# Reading mutations at a nanobody interface

The target is a DUF7661 domain-containing protein from Oxalobacteraceae.

Target sequence: MPAIKFNVFGRLVQVVHTAEGWRSYYPGADGKRRPASFIIPDFIEEDELVQYLGDLFHESASPGNPEVLRLD

Starting nanobody, numbered sequentially along the chain like the target: QVQLQESGGGLVQAGGSLRLTCALSERNSGLYAMGWFRQPPGKEREFVASLLVSTGRTHYTDSVKGRFTISRDNAENTLYLQMNSLKTEDTAVYYCAALLLIRVGGLPGVIYWGQGTQVTVSS

The predicted pose of the binder on its target:
Amino acid sequence: MPAIKFNVFGRLVQVVHTAEGWRSYYPGADGKRRPASFIIPDFIEEDELVQYLGDLFHESASPGNPEVLRLD
Amino acid sequence: QVQLQESGGGLVQAGGSLRLTCALSERNSGLYAMGWFRQPPGKEREFVASLLVSTGRTHYTDSVKGRFTISRDNAENTLYLQMNSLKTEDTAVYYCAALLLIRVGGLPGVIYWGQGTQVTVSS
């Protein structure tokens, strides 16, 4: 499954939909992604991911990075 | 700290109805979403229905659309699943789940699960 890419208040996040639900990752400088420790439950739809990530990480918002953006 | 208690499961004939109830032990301002999942015999747990608390938006897996209705009683802190036109394929252990956007152990979100309630639909 292809990853969906987001910029979450300045931090890059990749999300993959699997048979067991959403899996989230942080991309590494070495080109390898690593599992993130936060969760996205199955009942969050793809079109809700921007809002969900914004609500989950709202404390990371700043004037220089004020929102969550889908990149692909 | 948050506990979920399911009730309303049982044995029912195909075509019948059941109403599942999930009570949360306390109100929590971090409550973001609630939902129902089920685990059919010999299968993995699968999504059934969900409700986003702030908007009331609901989602259903295709196999239950038009037959199941998820709803919430804010005053009673209770989630419901009305299951109509039941089929033998609906036989499963049904689990209530709640997503809270609170920090536990450094994590910004936590899912709490109930213990499950058996639903058996006979032909």
């Amino acid at each position: 499954m292809p990853a969906i890419k987001f910029n979450v208040f300045g931090r890059l996040v990749q999300v993959v939909h699997t048979a067991e639900g959403w899996r989230s990752y942080y991309p590494g400088a070495d080109g390898k992604r690593r599992p993130a420790s936060f969760i996205i439950p199955d009942f969050i739809e793809e079109d809700e991911l921007v809002q969900y990530l914004g609500d989950l990480f709202h404390e990371s918002a700043s004037p220089g990075n004020p929102e969550v953006l889908r990149l692909d | 700290q948050v506990q979920l208690q399911e009730s309303g499961g049982g044995l029912v004939q195909a075509g019948g109805s059941l109403r599942l109830t999930c009570a949360l032990s306390e109100r929590n301002s971090g409550l973001y979403a609630m939902g129902w999942f089920r685990q059919p015999p010999g299968k993995e747990r699968e999504f059934v229905a969900s409700l986003l608390v702030s908007t009331g938006r609901t989602h259903y897996t295709d196999s239950v659309k038009g037959r199941f209705t998820i709803s919430r009683d804010n005053a009673e802190n209770t989630l419901y699943l009305q299951m109509n036109s039941l089929k033998t394929e609906d036989t499963a252990v049904y689990y209530c789940a709640a997503l809270l956007l609170i920090r536990v152990g450094g994590l910004p979100g936590v899912i709490y699960w109930g213990q499950g309630t058996q639903v058996t639909v006979s032909s």

All structures and binding changes described here are a model's predictions, not experimental observations.

## Step 1: L52Y

The CDR2 mutation L52Y is predicted to improve binding. The model cannot place the starting nanobody reliably, but with tyrosine it finds a pose in which the new side chain rests against target I44 and E48. A broad ring with a polar tip plausibly suits this mix of hydrophobic and acidic neighbors. This variant becomes the incumbent, the design to beat.

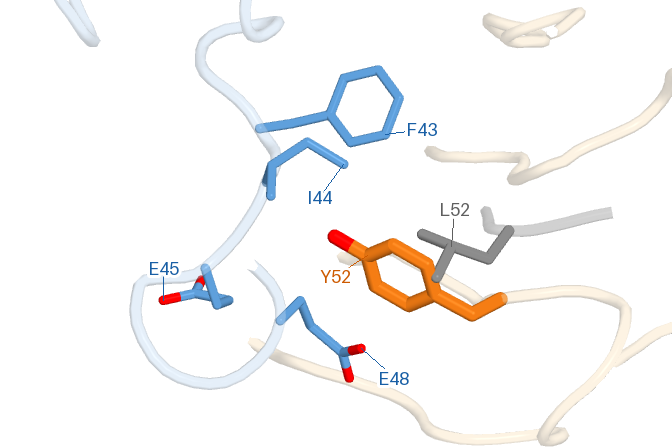
L52Y beside target F43, I44, E45 and E48, with the old side chain in gray, the new one in orange and target residues in blue. The close-ups each come from a single predicted structure, whose polar contacts are dashed; some don't hold up in repeat predictions, and the text doesn't count them.

## Step 2: Y32F, H59K, G109F

Together, Y32F in CDR1, H59K in CDR2 and G109F in CDR3 are predicted to impair binding severely. In the incumbent, binder Y32 lies against target I44, Y52 and D55 and hydrogen-bonds to D55. Binder H59 contacts target E45 and E48, hydrogen-bonding to the latter, while binder G109 grazes target Y52. The variant has no reliable pose, and this step cannot divide the blame.

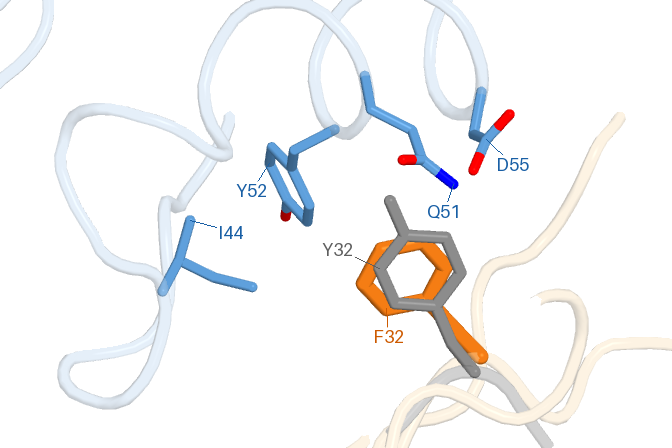
Y32F with target I44, Q51, Y52 and D55.

## Step 3: Y52R

With Y52R, the nanobody is predicted to bind worse. The tyrosine's packing on target I44 and E48 gives way to an uncertain placement. Arginine might seem a natural partner for a glutamate, but positive charge apparently cannot substitute for the ring.

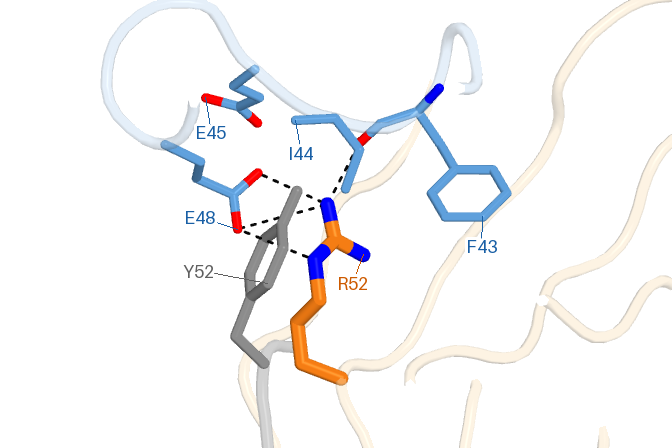
Y52R with target F43, I44, E45 and E48.

## Step 4: S50R

S50R in CDR2 makes the nanobody far less likely to bind, by the model. The serine only brushes target F43, and with arginine no dependable pose emerges. A light contact need not mean spare room: a long side chain here may crowd the interface.

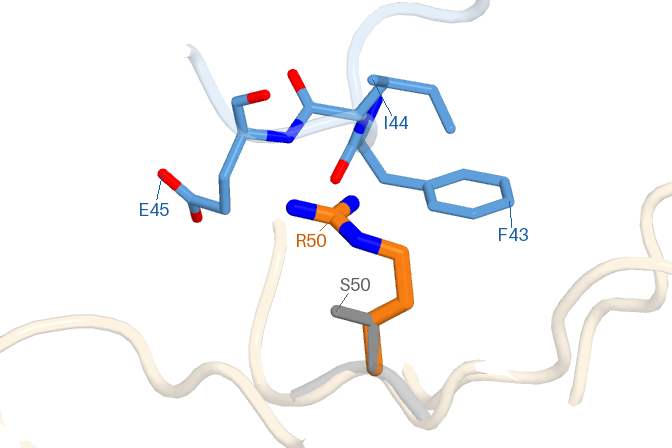
S50R, laid onto the earlier design's pose, with target F43, I44 and E45.

## Step 5: Y52N, R57H, G106V

For Y52N and R57H in CDR2 with G106V in CDR3, the predicted effect is strongly negative. The mutations remove the ring lying on target I44 and E48, replace an arginine salt-bridged to E48, and enlarge a glycine that skims target F38, L56 and F57. The model no longer settles on a pose. Weakening two contacts with E48 at once is a plausible cause, though neither is isolated.

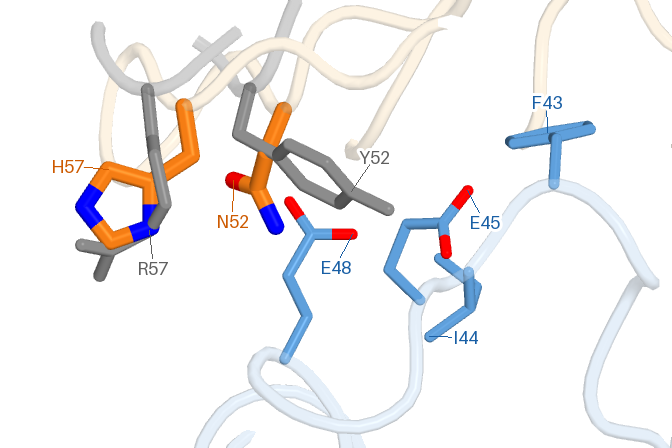
Y52N and R57H with target F43, I44, E45 and E48.

## Step 6: Y32F

Y32F alone is predicted to be very damaging. Phenylalanine keeps the ring that lay against target I44, Y52 and D55 but lacks the hydroxyl, and the pose becomes unreliable. This points to the hydrogen bond with D55 as important. The mutation could by itself account for step 2, which leaves H59K and G109F unjudged.

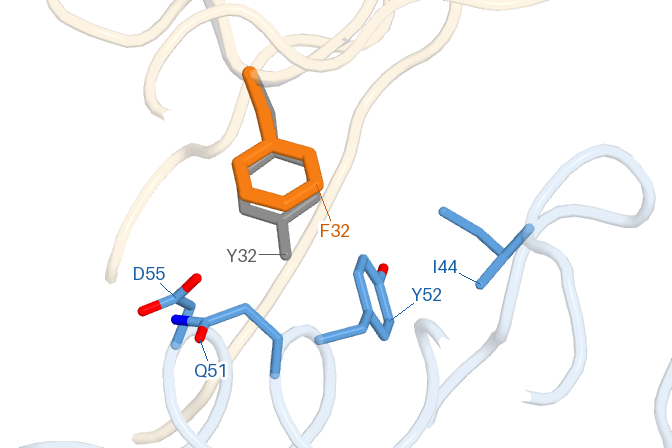
Y32F, laid onto the earlier design's pose, with target I44, Q51, Y52 and D55.

## Step 7: N28S, Y52L, V110P

The variant carrying N28S in CDR1, Y52L in CDR2 and V110P in CDR3 is predicted to bind far worse. Neither binder N28 nor V110 has a lasting target contact, whereas Y52L removes the ring from target I44 and E48. As with the starting leucine, the model cannot place the nanobody. That makes the reversion the main suspect, although the other mutations could alter loop shape.

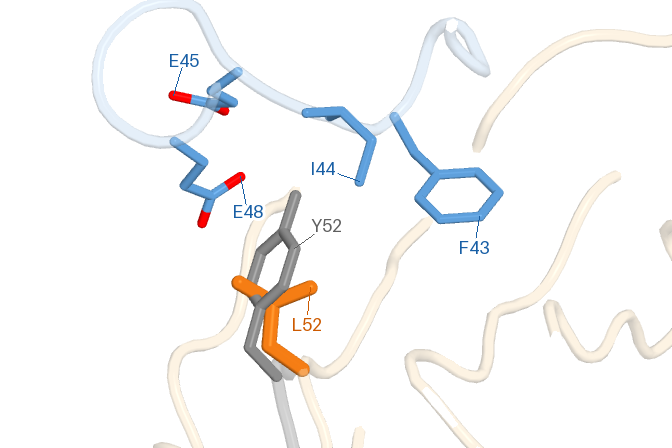
Y52L with target F43, I44, E45 and E48.

## Step 8: G109P

G109P in CDR3 is predicted to be advantageous. The glycine made only glancing contact with target Y52, while the proline sits against I39 and P41 in a target loop. Its ring supplies nonpolar surface for two nonpolar partners and may also stiffen CDR3. The new incumbent carries L52Y and G109P.

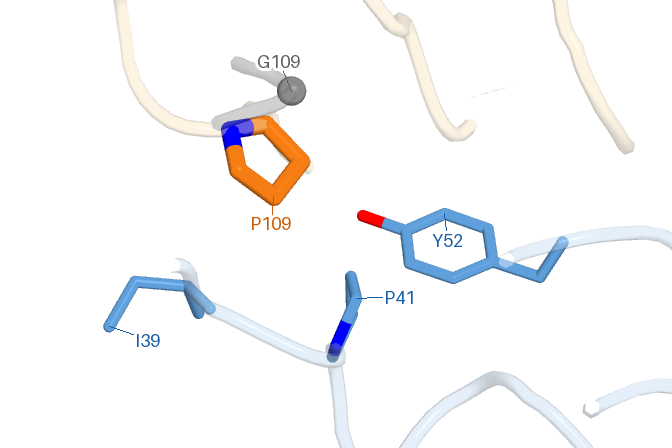
G109P with target I39, P41 and Y52.

## Step 9: R103K, P108L, I111V

Three CDR3 mutations, R103K, P108L and I111V, are together predicted to improve binding. Binder R103 lay against target D55 and H58 and hydrogen-bonded to the D55 backbone; the lysine instead forms a salt bridge with target E59. Binder position 108 has no persistent contact before or after, and position 111 goes from brushing target P41 and F43 to brushing only P41.

Elsewhere, binder A97 gains packing on target F43 and binder L107 on target L56, while binder L101 loses its packing on target Y52. The salt bridge and the resettled loop may both help, but no single mutation can be credited. All three join the incumbent.

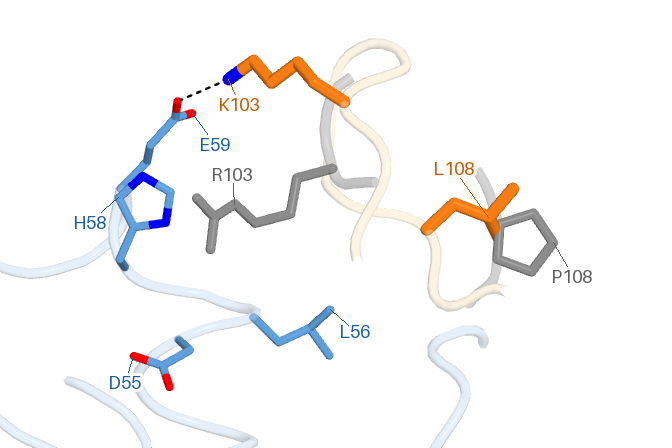
R103K and P108L with target D55, L56, H58 and E59.

## Step 10: Y52E

Y52E is predicted to impair binding greatly. In the current incumbent, binder Y52 packs against target I44, E45 and E48 and hydrogen-bonds to both the side chain and backbone of E45. Glutamate gives this up and brings negative charge close to target E48 and D55, where repulsion is likely. Binder F47 and S50 also lose their hold on E45, and new packing elsewhere does not compensate.

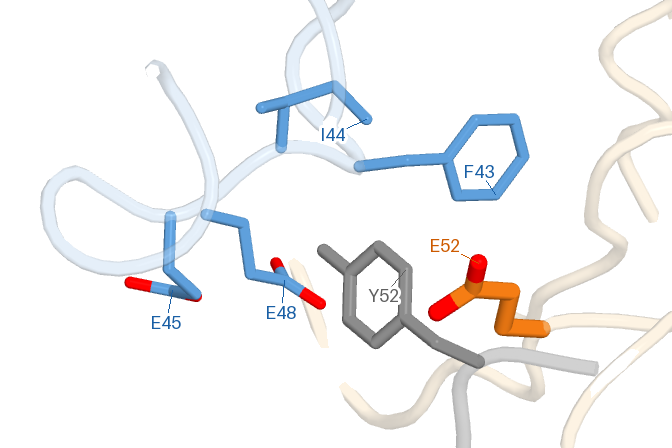
Y52E with target F43, I44, E45 and E48.

## Step 11: G35T

The predicted effect of G35T in CDR1 is strongly negative. Threonine, like the glycine, makes only marginal contact with target F43, but binder A33, S50 and A97 all lose their packing on that ring, even as binder V111 gains some. The glycine probably leaves the space that lets F43 settle among these residues.

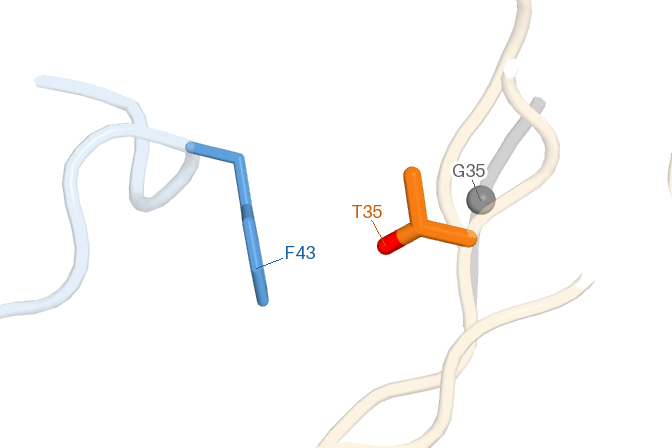
G35T with target F43.

## Step 12: Y52L

With Y52L on its own, the nanobody is far less likely to bind, by the model. Leucine keeps the packing on target E48 but loses I44 and E45, including both hydrogen bonds. The hydrogen bonds from binder S50 to target E45 and from binder H59 to target E48 also go, outweighing gains such as a salt bridge from binder R57 to target D47. The tyrosine seems to organize its neighbors, which supports the suspicion in step 7.

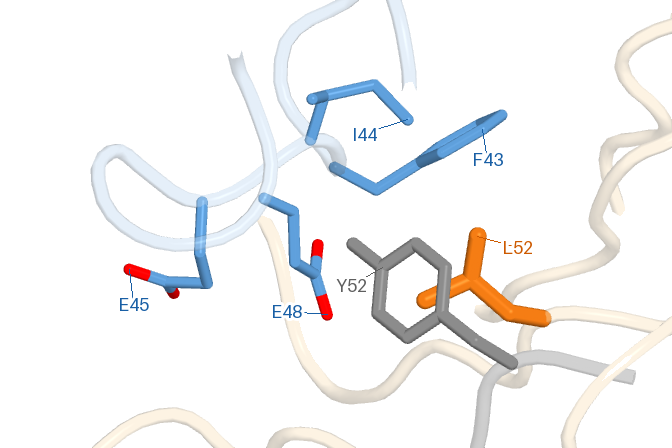
Y52L with target F43, I44, E45 and E48.

## Step 13: R57L

R57L is predicted to bind worse. The arginine's salt bridge with target E48 shrinks to a faint touch from leucine, which cannot pair with a charge. Binder H59 gains a hydrogen bond to target D47, but binder S50 and Y52 lose packing on target F43 and E45, respectively. The charge pair probably helps hold CDR2 in position.

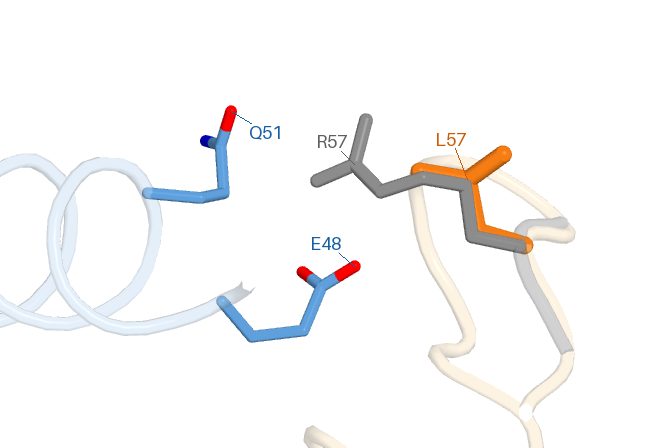
R57L with target E48 and Q51.

## Step 14: Y32K

Y32K is predicted to be damaging. Binder Y32 rests on target Y52 and D55 and hydrogen-bonds to D55; lysine keeps only the packing on D55 and forms no salt bridge. The binder's own Y52 gains a hydrogen bond to D55 but loses one to target E45. Taken with Y32F, this suggests that position 32 needs both ring and hydroxyl.

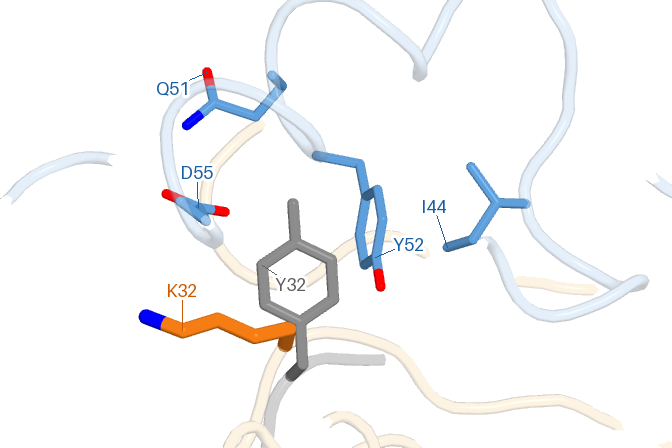
Y32K with target I44, Q51, Y52 and D55.

## Step 15: T55S, R57I, L101I

Combining T55S and R57I in CDR2 with L101I in CDR3 is predicted to impair binding sharply. Binder position 55 loses its light touch on target Q51, and position 101 comes into fuller contact with target Y52. Isoleucine at 57 forfeits the salt bridge with target E48, and the same neighboring contacts disappear as with R57L. That loss probably contributes, but the contacts do not clearly explain why the drop is larger here.

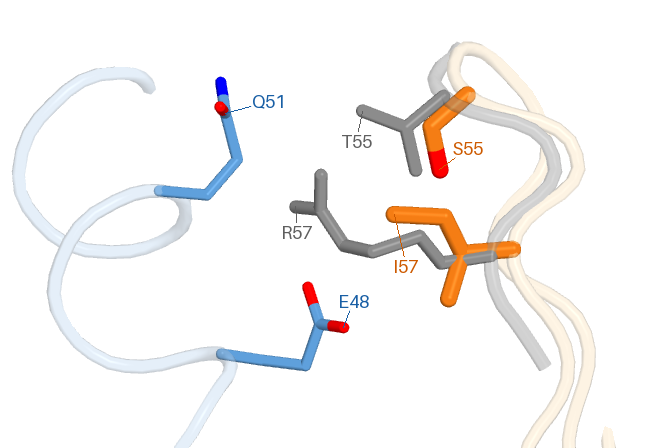
R57I and T55S with target E48 and Q51.

## Step 16: Y52N, R57H, V111W

With Y52N, R57H and V111W, the nanobody is predicted to bind much worse. It gives up the tyrosine's network around target I44, E45 and E48 and the arginine that pairs with E48, and puts a bulky ring where valine just reached target P41. No trustworthy pose remains. The CDR2 pair also appears in step 5, so the tryptophan need not be responsible.

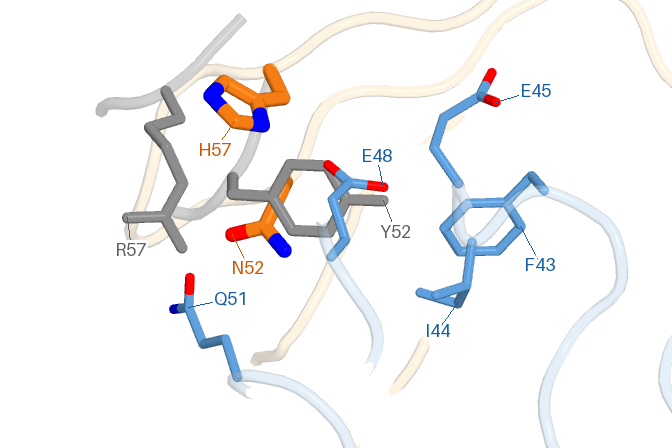
Y52N and R57H with target F43, I44, E45, E48 and Q51.

## Step 17: G35F

G35F is predicted to be highly damaging. Phenylalanine does pack against target F43, which glycine hardly reached, but binder A33 and S50 lose their contact with that ring, and binder F47 leaves target E45. As with threonine, the added side chain seems to take space that F43 needs. One new contact can cost several existing ones.

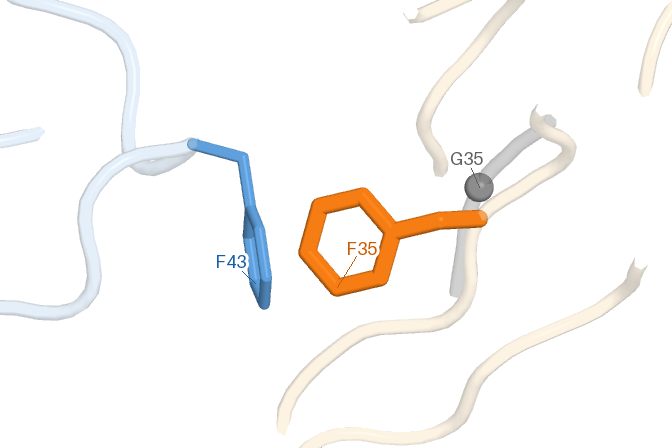
G35F with target F43.

## Step 18: S50K

For S50K, the predicted effect is strongly negative. Serine packs against target F43 and hydrogen-bonds to target E45. Lysine looks better locally, contacting both, hydrogen-bonding to the F43 backbone and forming a salt bridge with E45. However, binder Y52 loses packing and a hydrogen bond with E45, and binder F47 loses its packing there too. Together with S50R, this suggests that a long side chain displaces more valuable neighbors.

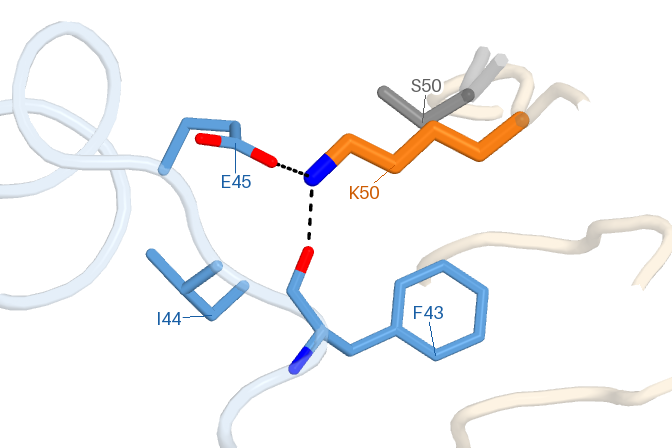
S50K with target F43, I44 and E45.

## Step 19: Y52T, L99D, L107V

Y52T in CDR2 with L99D and L107V in CDR3 makes binding far less likely, by the model. The mutations remove the tyrosine's network around target E45, put a charge where leucine lay against target P41, F43 and I44, and shorten the side chain resting on target L56. The model finds no convincing pose. Aspartate is a poor chemical match for that hydrophobic patch, but its effect cannot be separated from the others.

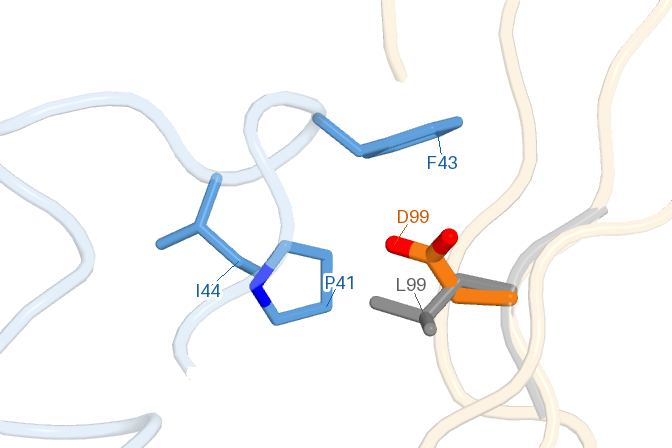
L99D, laid onto the earlier design's pose, with target P41, F43 and I44.

## The resulting design

The best design overall is the incumbent from step 9, carrying L52Y, R103K, P108L, G109P and I111V. It is predicted to bind far better than the start, and the model is confident of its interface.

Final sequence: QVQLQESGGGLVQAGGSLRLTCALSERNSGLYAMGWFRQPPGKEREFVASLYVSTGRTHYTDSVKGRFTISRDNAENTLYLQMNSLKTEDTAVYYCAALLLIKVGGLLPVVYWGQGTQVTVSS

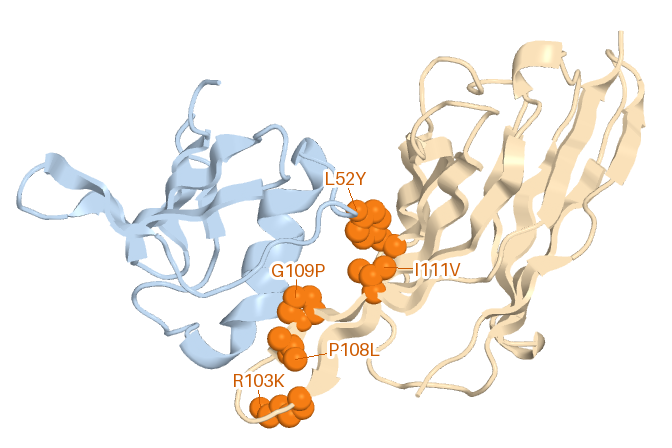
The whole final complex, with the target in pale blue, the binder in pale orange and the side chains that differ from the start as orange spheres.

## What this target wants from a binder

On the target's loop residues I39, P41, F43 and I44, the predictions favor nonpolar packing with room left for F43. Binder P109 covers target I39 and P41, and binder L99 spans target P41, F43 and I44. Binder A33, S50, A97 and framework F37 surround F43, with position 35 best left as glycine.

At the target's acidic residues, the predictions favor well-placed polar partners. Binder Y52 fares better than every alternative tried and engages target E45 and E48, supported by a small serine at 50 and a positive arginine at 57. Binder Y32 offers a ring to target Y52 and a hydroxyl to target D55. Binder F47 on target E45, H59 on E48, K103 on E59 and L107 on L56 complete the modelled interface, though none is tested alone.

The predictions argue against replacing either of these binder tyrosines, placing negative charge at 52, adding bulk at 35 or putting a hydrophobic residue at 57. They also disfavor adding positive charge simply because this surface is acidic: lysine or arginine at binder positions 32, 50 and 52 is predicted to weaken binding in every case tried.